The target is an acylphosphatase from Alphaproteobacteria, a small enzyme of a family that hydrolyzes acyl phosphates. The site covers several of its strands and the loops near its C-terminus, mixing aromatic side chains with exposed backbone.

Target sequence: MKKHLLIFGKVQGVGFRNWLYVKATEKNVHGWVKNTIKGEVEALLIGNNKDVNEIIKQCEIGPSTSRVMEIKIQDYKQDYFGKSFSVIH

The binder is a 119-residue nanobody that starts as: QLQLQESGPGLVKPSETLSLTCTVSGGSVISDSSIVGWIRQPPGKGLEWIGHIFYDGNTEYEPSLENRVTISVDTSKNQFSLKLSSVTAADTAVYYCARQDFLENIDHRGQGTLVTVSS

The predicted pose of the binder on its target:
């Protein structure tokens, strides 16, 4: 399963990227997470269906300091060869 | 149209460094929505990922190659590069440069260049 997420709300400057890194690493989910210039958190999640879906469910809440308003999710159709989860700064 | 073109020597001696350059045209070599990197296909085998670099300079390399690989970007020349040190015959392959754009959900790949490691 490969999913691209765009996460809206009070999600930057609240430890979201590091929080997601911990969650992804615990589940051996690959991909990346970054802040966008428009104030969103953007992520690519690659892994088995159960683990990716669980992480998406956790992202609906986020870290305690965040307030997630909406998540736009789409299938990622291209190859991604990375073998870890990267925080992009 | 964004295009990628590999360049570099097609023949490298054992123990030396394989050095390739990818020239990007029709767009920027790197942006905050993209990564660039290298893959290869040894003769009779499938594609093998070598590594990639993000726009912030963070790199990720295939663990088995990590100690021998450097990927870098030269934005002034609109190029990115691969250096693979201490090559052996096992490094003989067709090498491809690649650029992924996550926002547009589009991948670009060069035509590939054969590098042979031989005396």
């Amino acid at each position: 399963m490969k999913k691209h997420l765009l996460i809206f709300g009070k999600v930057q400057g609240v430890g979201f990227r590091n929080w997601l890194y911990v969650k992804a690493t615990e589940k051996n989910v690959h991909g990346w997470v970054k802040n966008t210039i428009k104030g969103e958190v953007e992520a690519l999640l690659i892994g088995n269906n159960k683990d990716v879906n669980e992480i998406i469910k956790q992202c609906e809440i986020g870290p305690s300091t965040s307030r997630v308003m909406e998540i736009k999710i789409q299938d990622y159709k291209q190859d991604y060869f990375g073998k870890s989860f990267s925080v992009i700064h | 149209q964004l295009q990628l073109q590999e360049s570099g020597p097609g023949l490298v001696k054992p123990s030396e460094t394989l050095s390739l350059t990818c020239t990007v045209s029709g767009g920027s070599v790197i942006s905050d929505s993209s990564i660039v990197g290298w893959i290869r296909q040894p003769p009779g085998k499938g594609l093998e990922w070598i590594g990639h670099i993000f726009y912030d300079g963070n790199t990720e390399y295939e663990p088995s190659l990590e100690n021998r690989v450097t990927i870098s970007v030269d934005t002034s020349k609109n190029q990115f590069s691969l250096k693979l040190s201490s090559v052996t015959a096992a490094d003989t392959a067709v090498y491809y440069c690649a650029r992924q754009d996550f926002l547009e959900n589009i991948d670009h790949r060069g035509q590939g260049t054969l590098v042979t490691v031989s005396s």

Every structure and binding effect here is computed, and none is measured. Residues are numbered sequentially along each chain, without an antibody scheme. Each candidate makes one replacement in the parent, the best design so far.

Q: In the binder's CDR2, Phe54 rests against target Trp32, Ser86 and Ile88. If I introduce F54L, does predicted binding go down?

A: Yes, it drops sharply, and no reliable bound arrangement emerges. Leucine is still hydrophobic, so the broad, flat ring is probably what this patch misses.

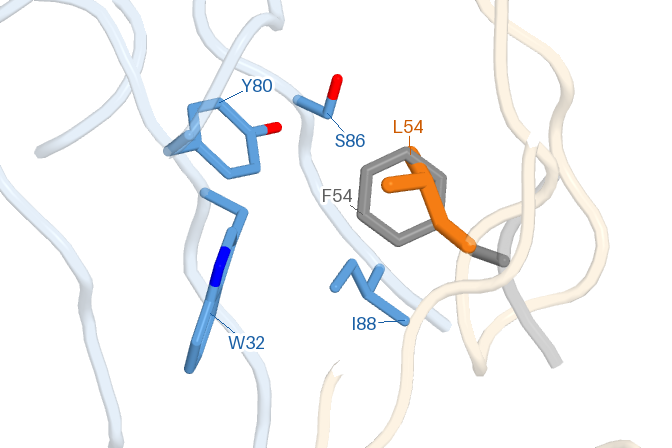
F54L is overlaid on the parent's pose, with the old side chain gray, the new one orange, and target Trp32, Tyr80, Ser86 and Ile88 blue. Throughout, dashed lines are the polar contacts of just the one model drawn; the text follows the consensus of the predictions, so the two can differ.

Q: The binder's Gln100, in CDR3, hydrogen-bonds to the backbone of target Asp79. How does Q100D compare with the parent?

A: It probably underperforms by a wide margin, and its placement is uncertain. Aspartate is shorter, cannot donate a hydrogen bond, and may be repelled by Asp79.

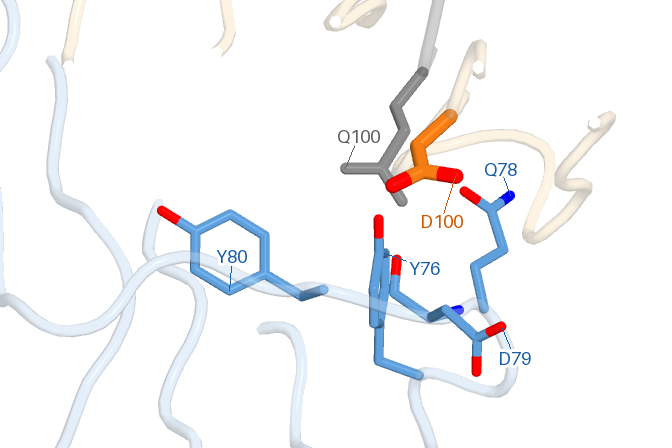
Q100D is shown with target Tyr76, Gln78, Asp79 and Tyr80.

Q: Also in CDR3, Asn105 touches target Tyr76, while its backbone hydrogen-bonds to target Gln78. Is N105Y deleterious to binding?

A: Yes, it is predicted to be. The new contacts cannot be trusted, but a bulky ring may keep the loop from lying close to the target.

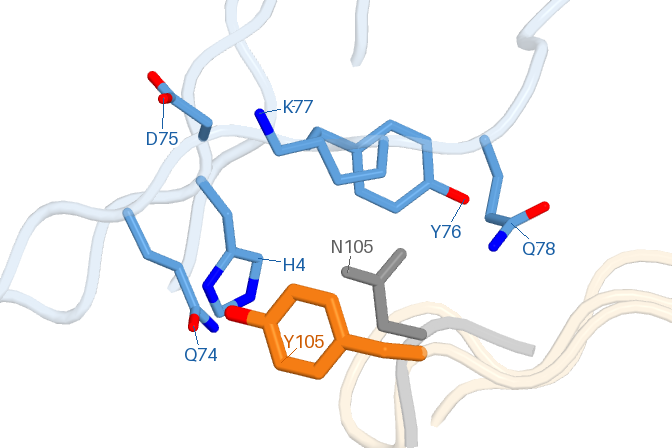
N105Y is overlaid on the parent's pose near target His4 and Gln74 through Gln78.

Q: Back at binder Gln100 and its bond to the target's Asp79 backbone, is Q100K expected to keep, gain or lose binding?

A: It is likely to lose a great deal, with no well-defined complex. A positive charge near aspartate looks attractive, but lysine probably cannot reproduce the geometry of the amide's hydrogen bond.

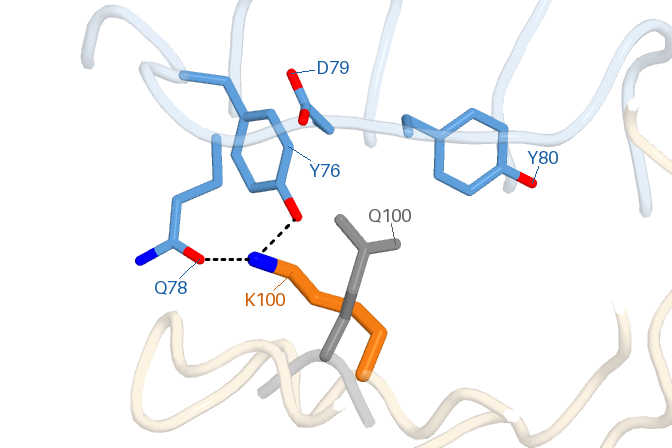
Q100K is shown with target Tyr76, Gln78, Asp79 and Tyr80.

Q: Phe102 in CDR3 nestles among target Trp32, Leu44, Tyr76 and Tyr80. Would F102T compromise the binder's hold?

A: Yes, the predicted hold weakens, and the binder's position becomes unclear. Threonine is probably too small and polar to fill this largely aromatic pocket.

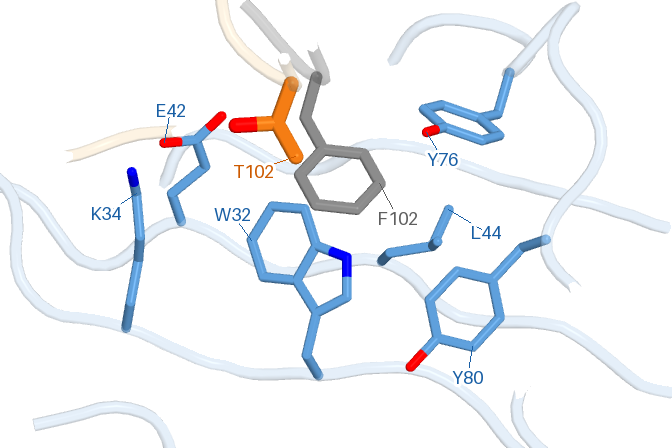
F102T sits among target Trp32, Leu44, Tyr76 and Tyr80.

Q: If I introduce N105H, where the binder's asparagine meets target Tyr76 and Gln78, does modelled binding go down?

A: Yes, it drops, leaving no dependable picture of the contacts. Histidine can still hydrogen-bond, but its ring may fit poorly where a compact amide sits.

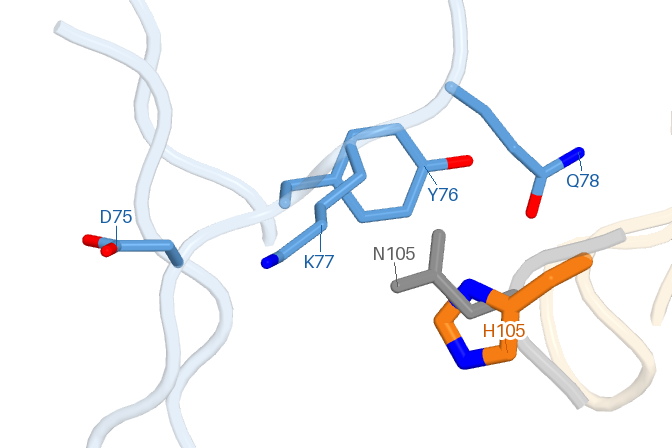
N105H appears beside target Asp75, Tyr76, Lys77 and Gln78.

Q: Is F102Q, which replaces the binder's ring against target Trp32, Leu44, Tyr76 and Tyr80, deleterious?

A: Yes, computed binding falls, and the complex is poorly defined. Glutamine reaches farther than threonine, but burying its amide probably costs favorable interactions with water.

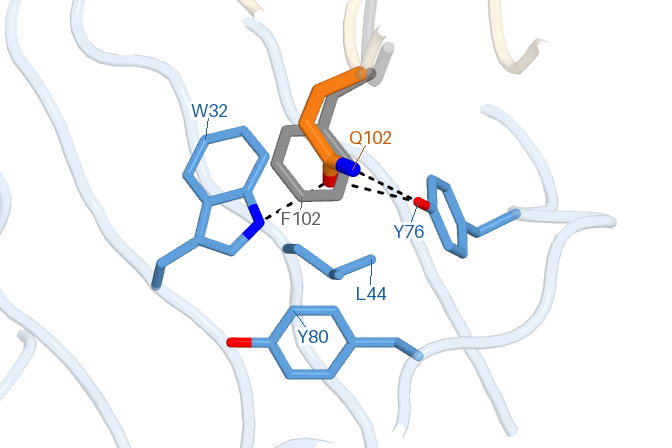
F102Q sits among target Trp32, Leu44, Tyr76 and Tyr80.

Q: F102Y keeps the binder's ring in that same pocket and adds a hydroxyl. Should we expect it to keep, gain or lose binding?

A: A large loss is likely, and no convincing fit is found. The pocket may offer the hydroxyl neither room nor a partner, so even a conservative replacement can be costly.

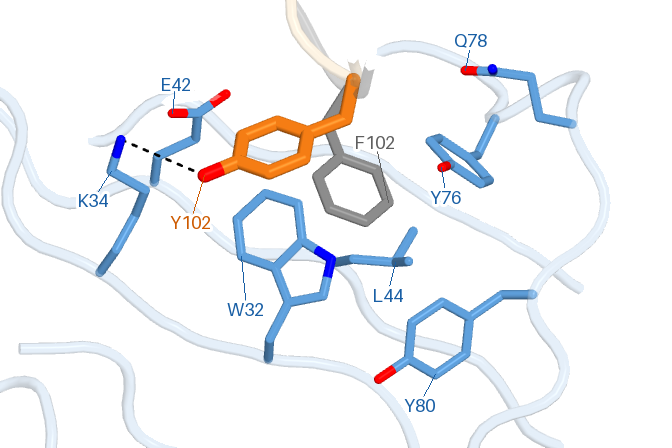
F102Y is shown with target Trp32, Glu42, Leu44, Tyr76 and Tyr80.

Q: N105S shortens the binder residue that touches target Tyr76 and bonds through its backbone to Gln78. Would it compromise the hold?

A: Yes, it is expected to, and the docking is again uncertain. With smaller and larger side chains both faring worse, asparagine's particular reach and amide seem to matter.

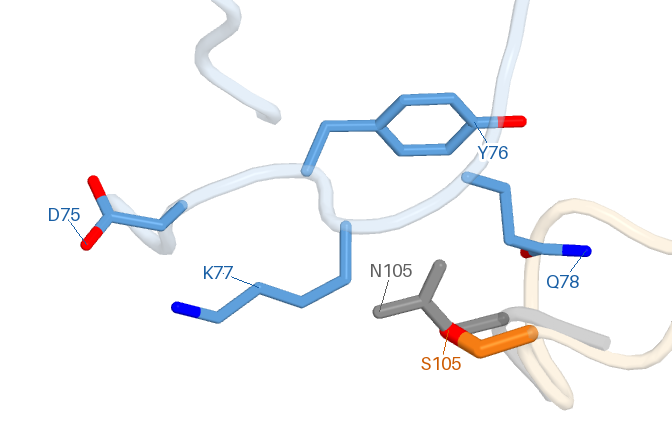
N105S appears beside target Asp75, Tyr76, Lys77 and Gln78.

Q: Asn58 in CDR2 only grazes target Ser86 and Val87. If I introduce N58T, does predicted binding go down?

A: No, it goes up, and this candidate becomes the parent. Thr58 merely brushes target Val87, so the contacts do not explain the gain.

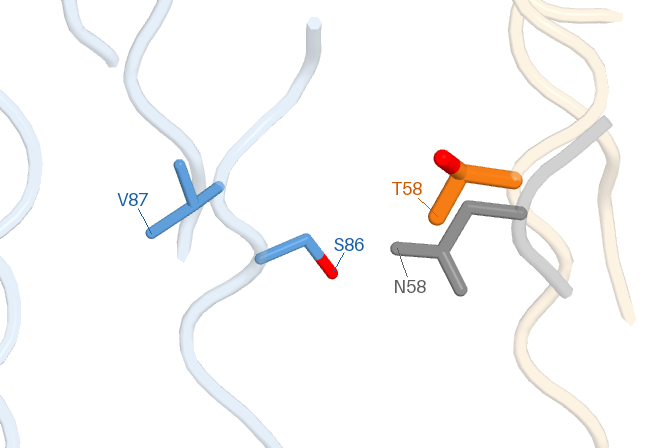
N58T is shown with target Ser86 and Val87.

Q: Binder Phe102 still lies against target Trp32, Leu44, Tyr76 and Tyr80. How does F102I compare with the new parent?

A: It probably falls far short, with no trustworthy placement. Hydrophobicity alone seems insufficient, since branched isoleucine cannot present a flat face to the surrounding rings.

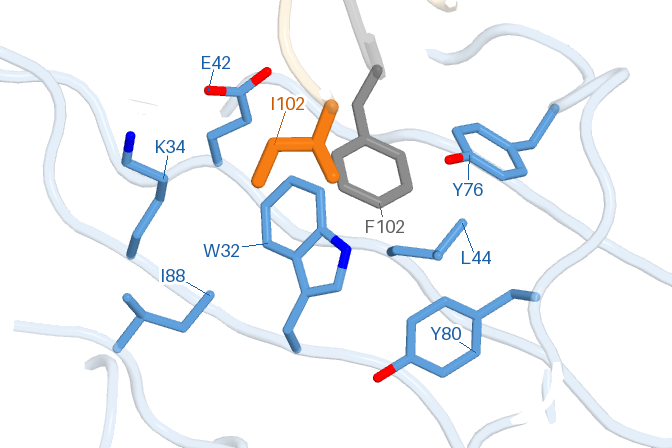
F102I sits among target Trp32, Leu44, Tyr76, Tyr80 and Ile88.

Q: Asp107 in CDR3 leans on target Gln78. Is D107S deleterious to binding?

A: No, it is predicted to be advantageous, and it joins N58T in the parent. Ser107 keeps the contact with target Gln78 and adds a hydrogen bond to it, suggesting that the small hydroxyl is better placed to meet that amide.

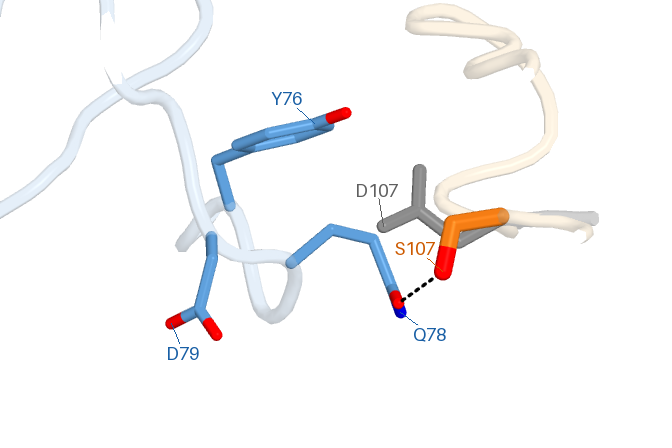
D107S appears beside target Tyr76, Gln78 and Asp79.

Q: Glu60 in CDR2 touches target Gly82 and hydrogen-bonds to the backbone of Lys83 and Ser84, plus the Ser84 side chain. Is E60N expected to keep, gain or lose binding?

A: It is likely to lose binding. Asn60 bonds to target Ser86 instead, and binder His52 gains a hydrogen bond to target Tyr80. These apparently cannot make up for the longer, charged glutamate's grip on the loop.

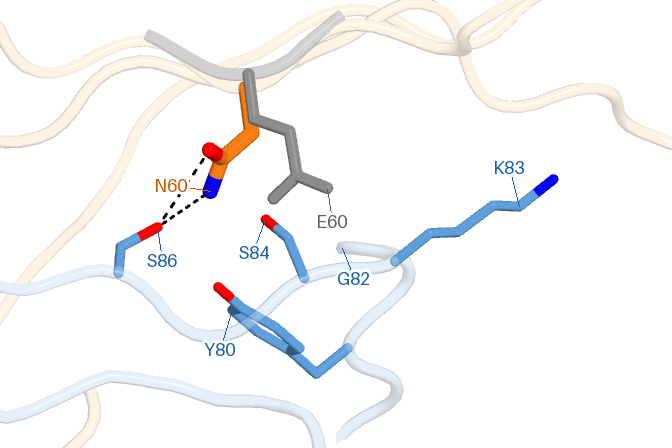
E60N is shown with target Tyr80, Gly82, Lys83, Ser84 and Ser86.

Q: Would E60T, replacing that same binder glutamate against target Gly82, Lys83 and Ser84, compromise the hold?

A: Yes, the modelled hold weakens severely, and no clear binding position remains. Threonine's lone hydroxyl probably lacks the reach and the multiple acceptor sites of glutamate's carboxylate.

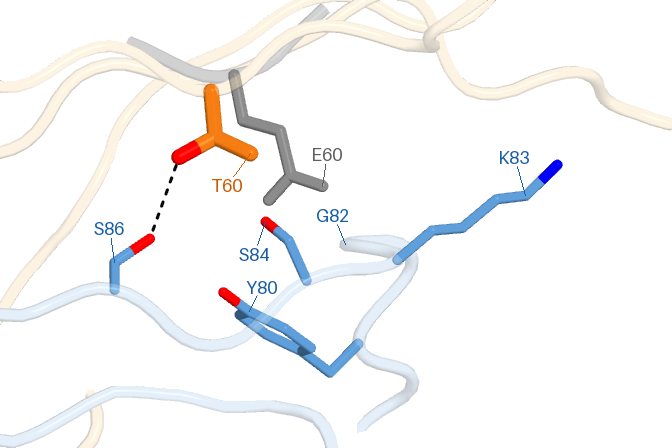
E60T appears near target Gly82, Lys83, Ser84 and Ser86.

Q: The parent now carries N58T and D107S, and its Gln100 still bonds to the target's Asp79 backbone. If I introduce Q100D here, does predicted binding go down?

A: Yes, it drops. Asp100 makes only glancing contact with target Tyr76 and Asp79, and binder Ser107 loses its hydrogen bond to target Gln78. The short acid seems to unsettle a neighboring interaction as well as forfeiting the backbone bond.

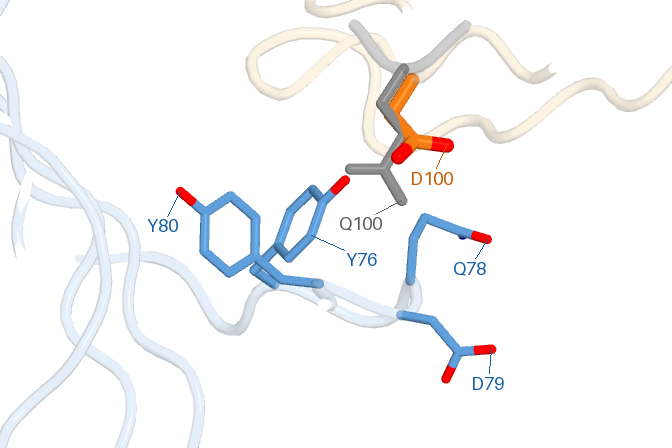
Q100D is shown beside target Tyr76, Gln78, Asp79 and Tyr80.

Q: Asp56 in CDR2 contacts target Ile88 and His89 and hydrogen-bonds to the His89 backbone. How does D56S compare with the parent?

A: It probably outperforms the parent, and it is kept. Ser56 only skims those two residues. Elsewhere, binder Asp32 gains a salt bridge to target Lys34, settles against target Ile37 and hydrogen-bonds to its backbone. Binder Phe54 loses contact with target Ser86, as does binder Tyr55 with target Lys34 and Ile88. Loosening CDR2 may let CDR1 sit more favorably.

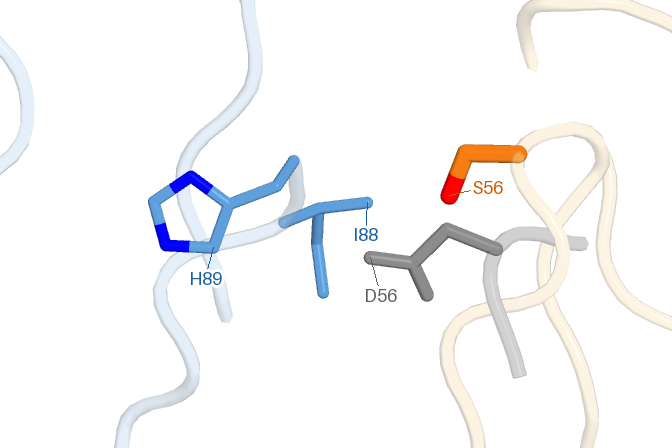
D56S is shown with target Ile88 and His89.

The best design overall carries N58T, D107S and D56S. It is predicted to bind far better than the start, with a confidently modelled interface.

Final sequence: QLQLQESGPGLVKPSETLSLTCTVSGGSVISDSSIVGWIRQPPGKGLEWIGHIFYSGTTEYEPSLENRVTISVDTSKNQFSLKLSSVTAADTAVYYCARQDFLENISHRGQGTLVTVSS

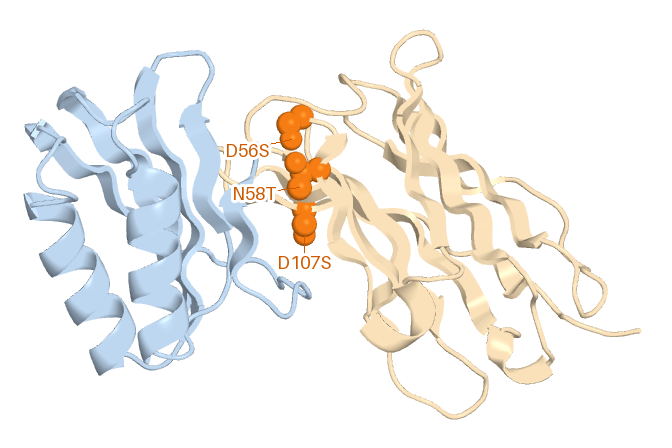
The final complex shows the target in pale blue and the binder in pale orange, with N58T, D107S and D56S as orange spheres.

So what does this target want? The predictions favor phenylalanine at binder position 102, among target Trp32, Leu44, Tyr76 and Tyr80, and at 54, against target Trp32 and Ile88. Around those rings they favor polar side chains that reach the target's backbone: binder Glu60 for Lys83 and Ser84, Gln100 for Asp79, and Asn105, which in the final model bonds to Asp75 and Lys77.

Binder Ile35, Ile39, Trp49 and His52 also cover target Tyr80 through Lys83, and binder Glu62 forms a salt bridge with Lys83, though no candidate tests these positions.

At binder positions 56, 58 and 107, the predictions favor small, neutral hydroxyl side chains: serine, threonine and serine, respectively. They argue against shortening Glu60, putting a charge at 100, resizing Asn105, giving up either phenylalanine ring, or even adding a hydroxyl to Phe102.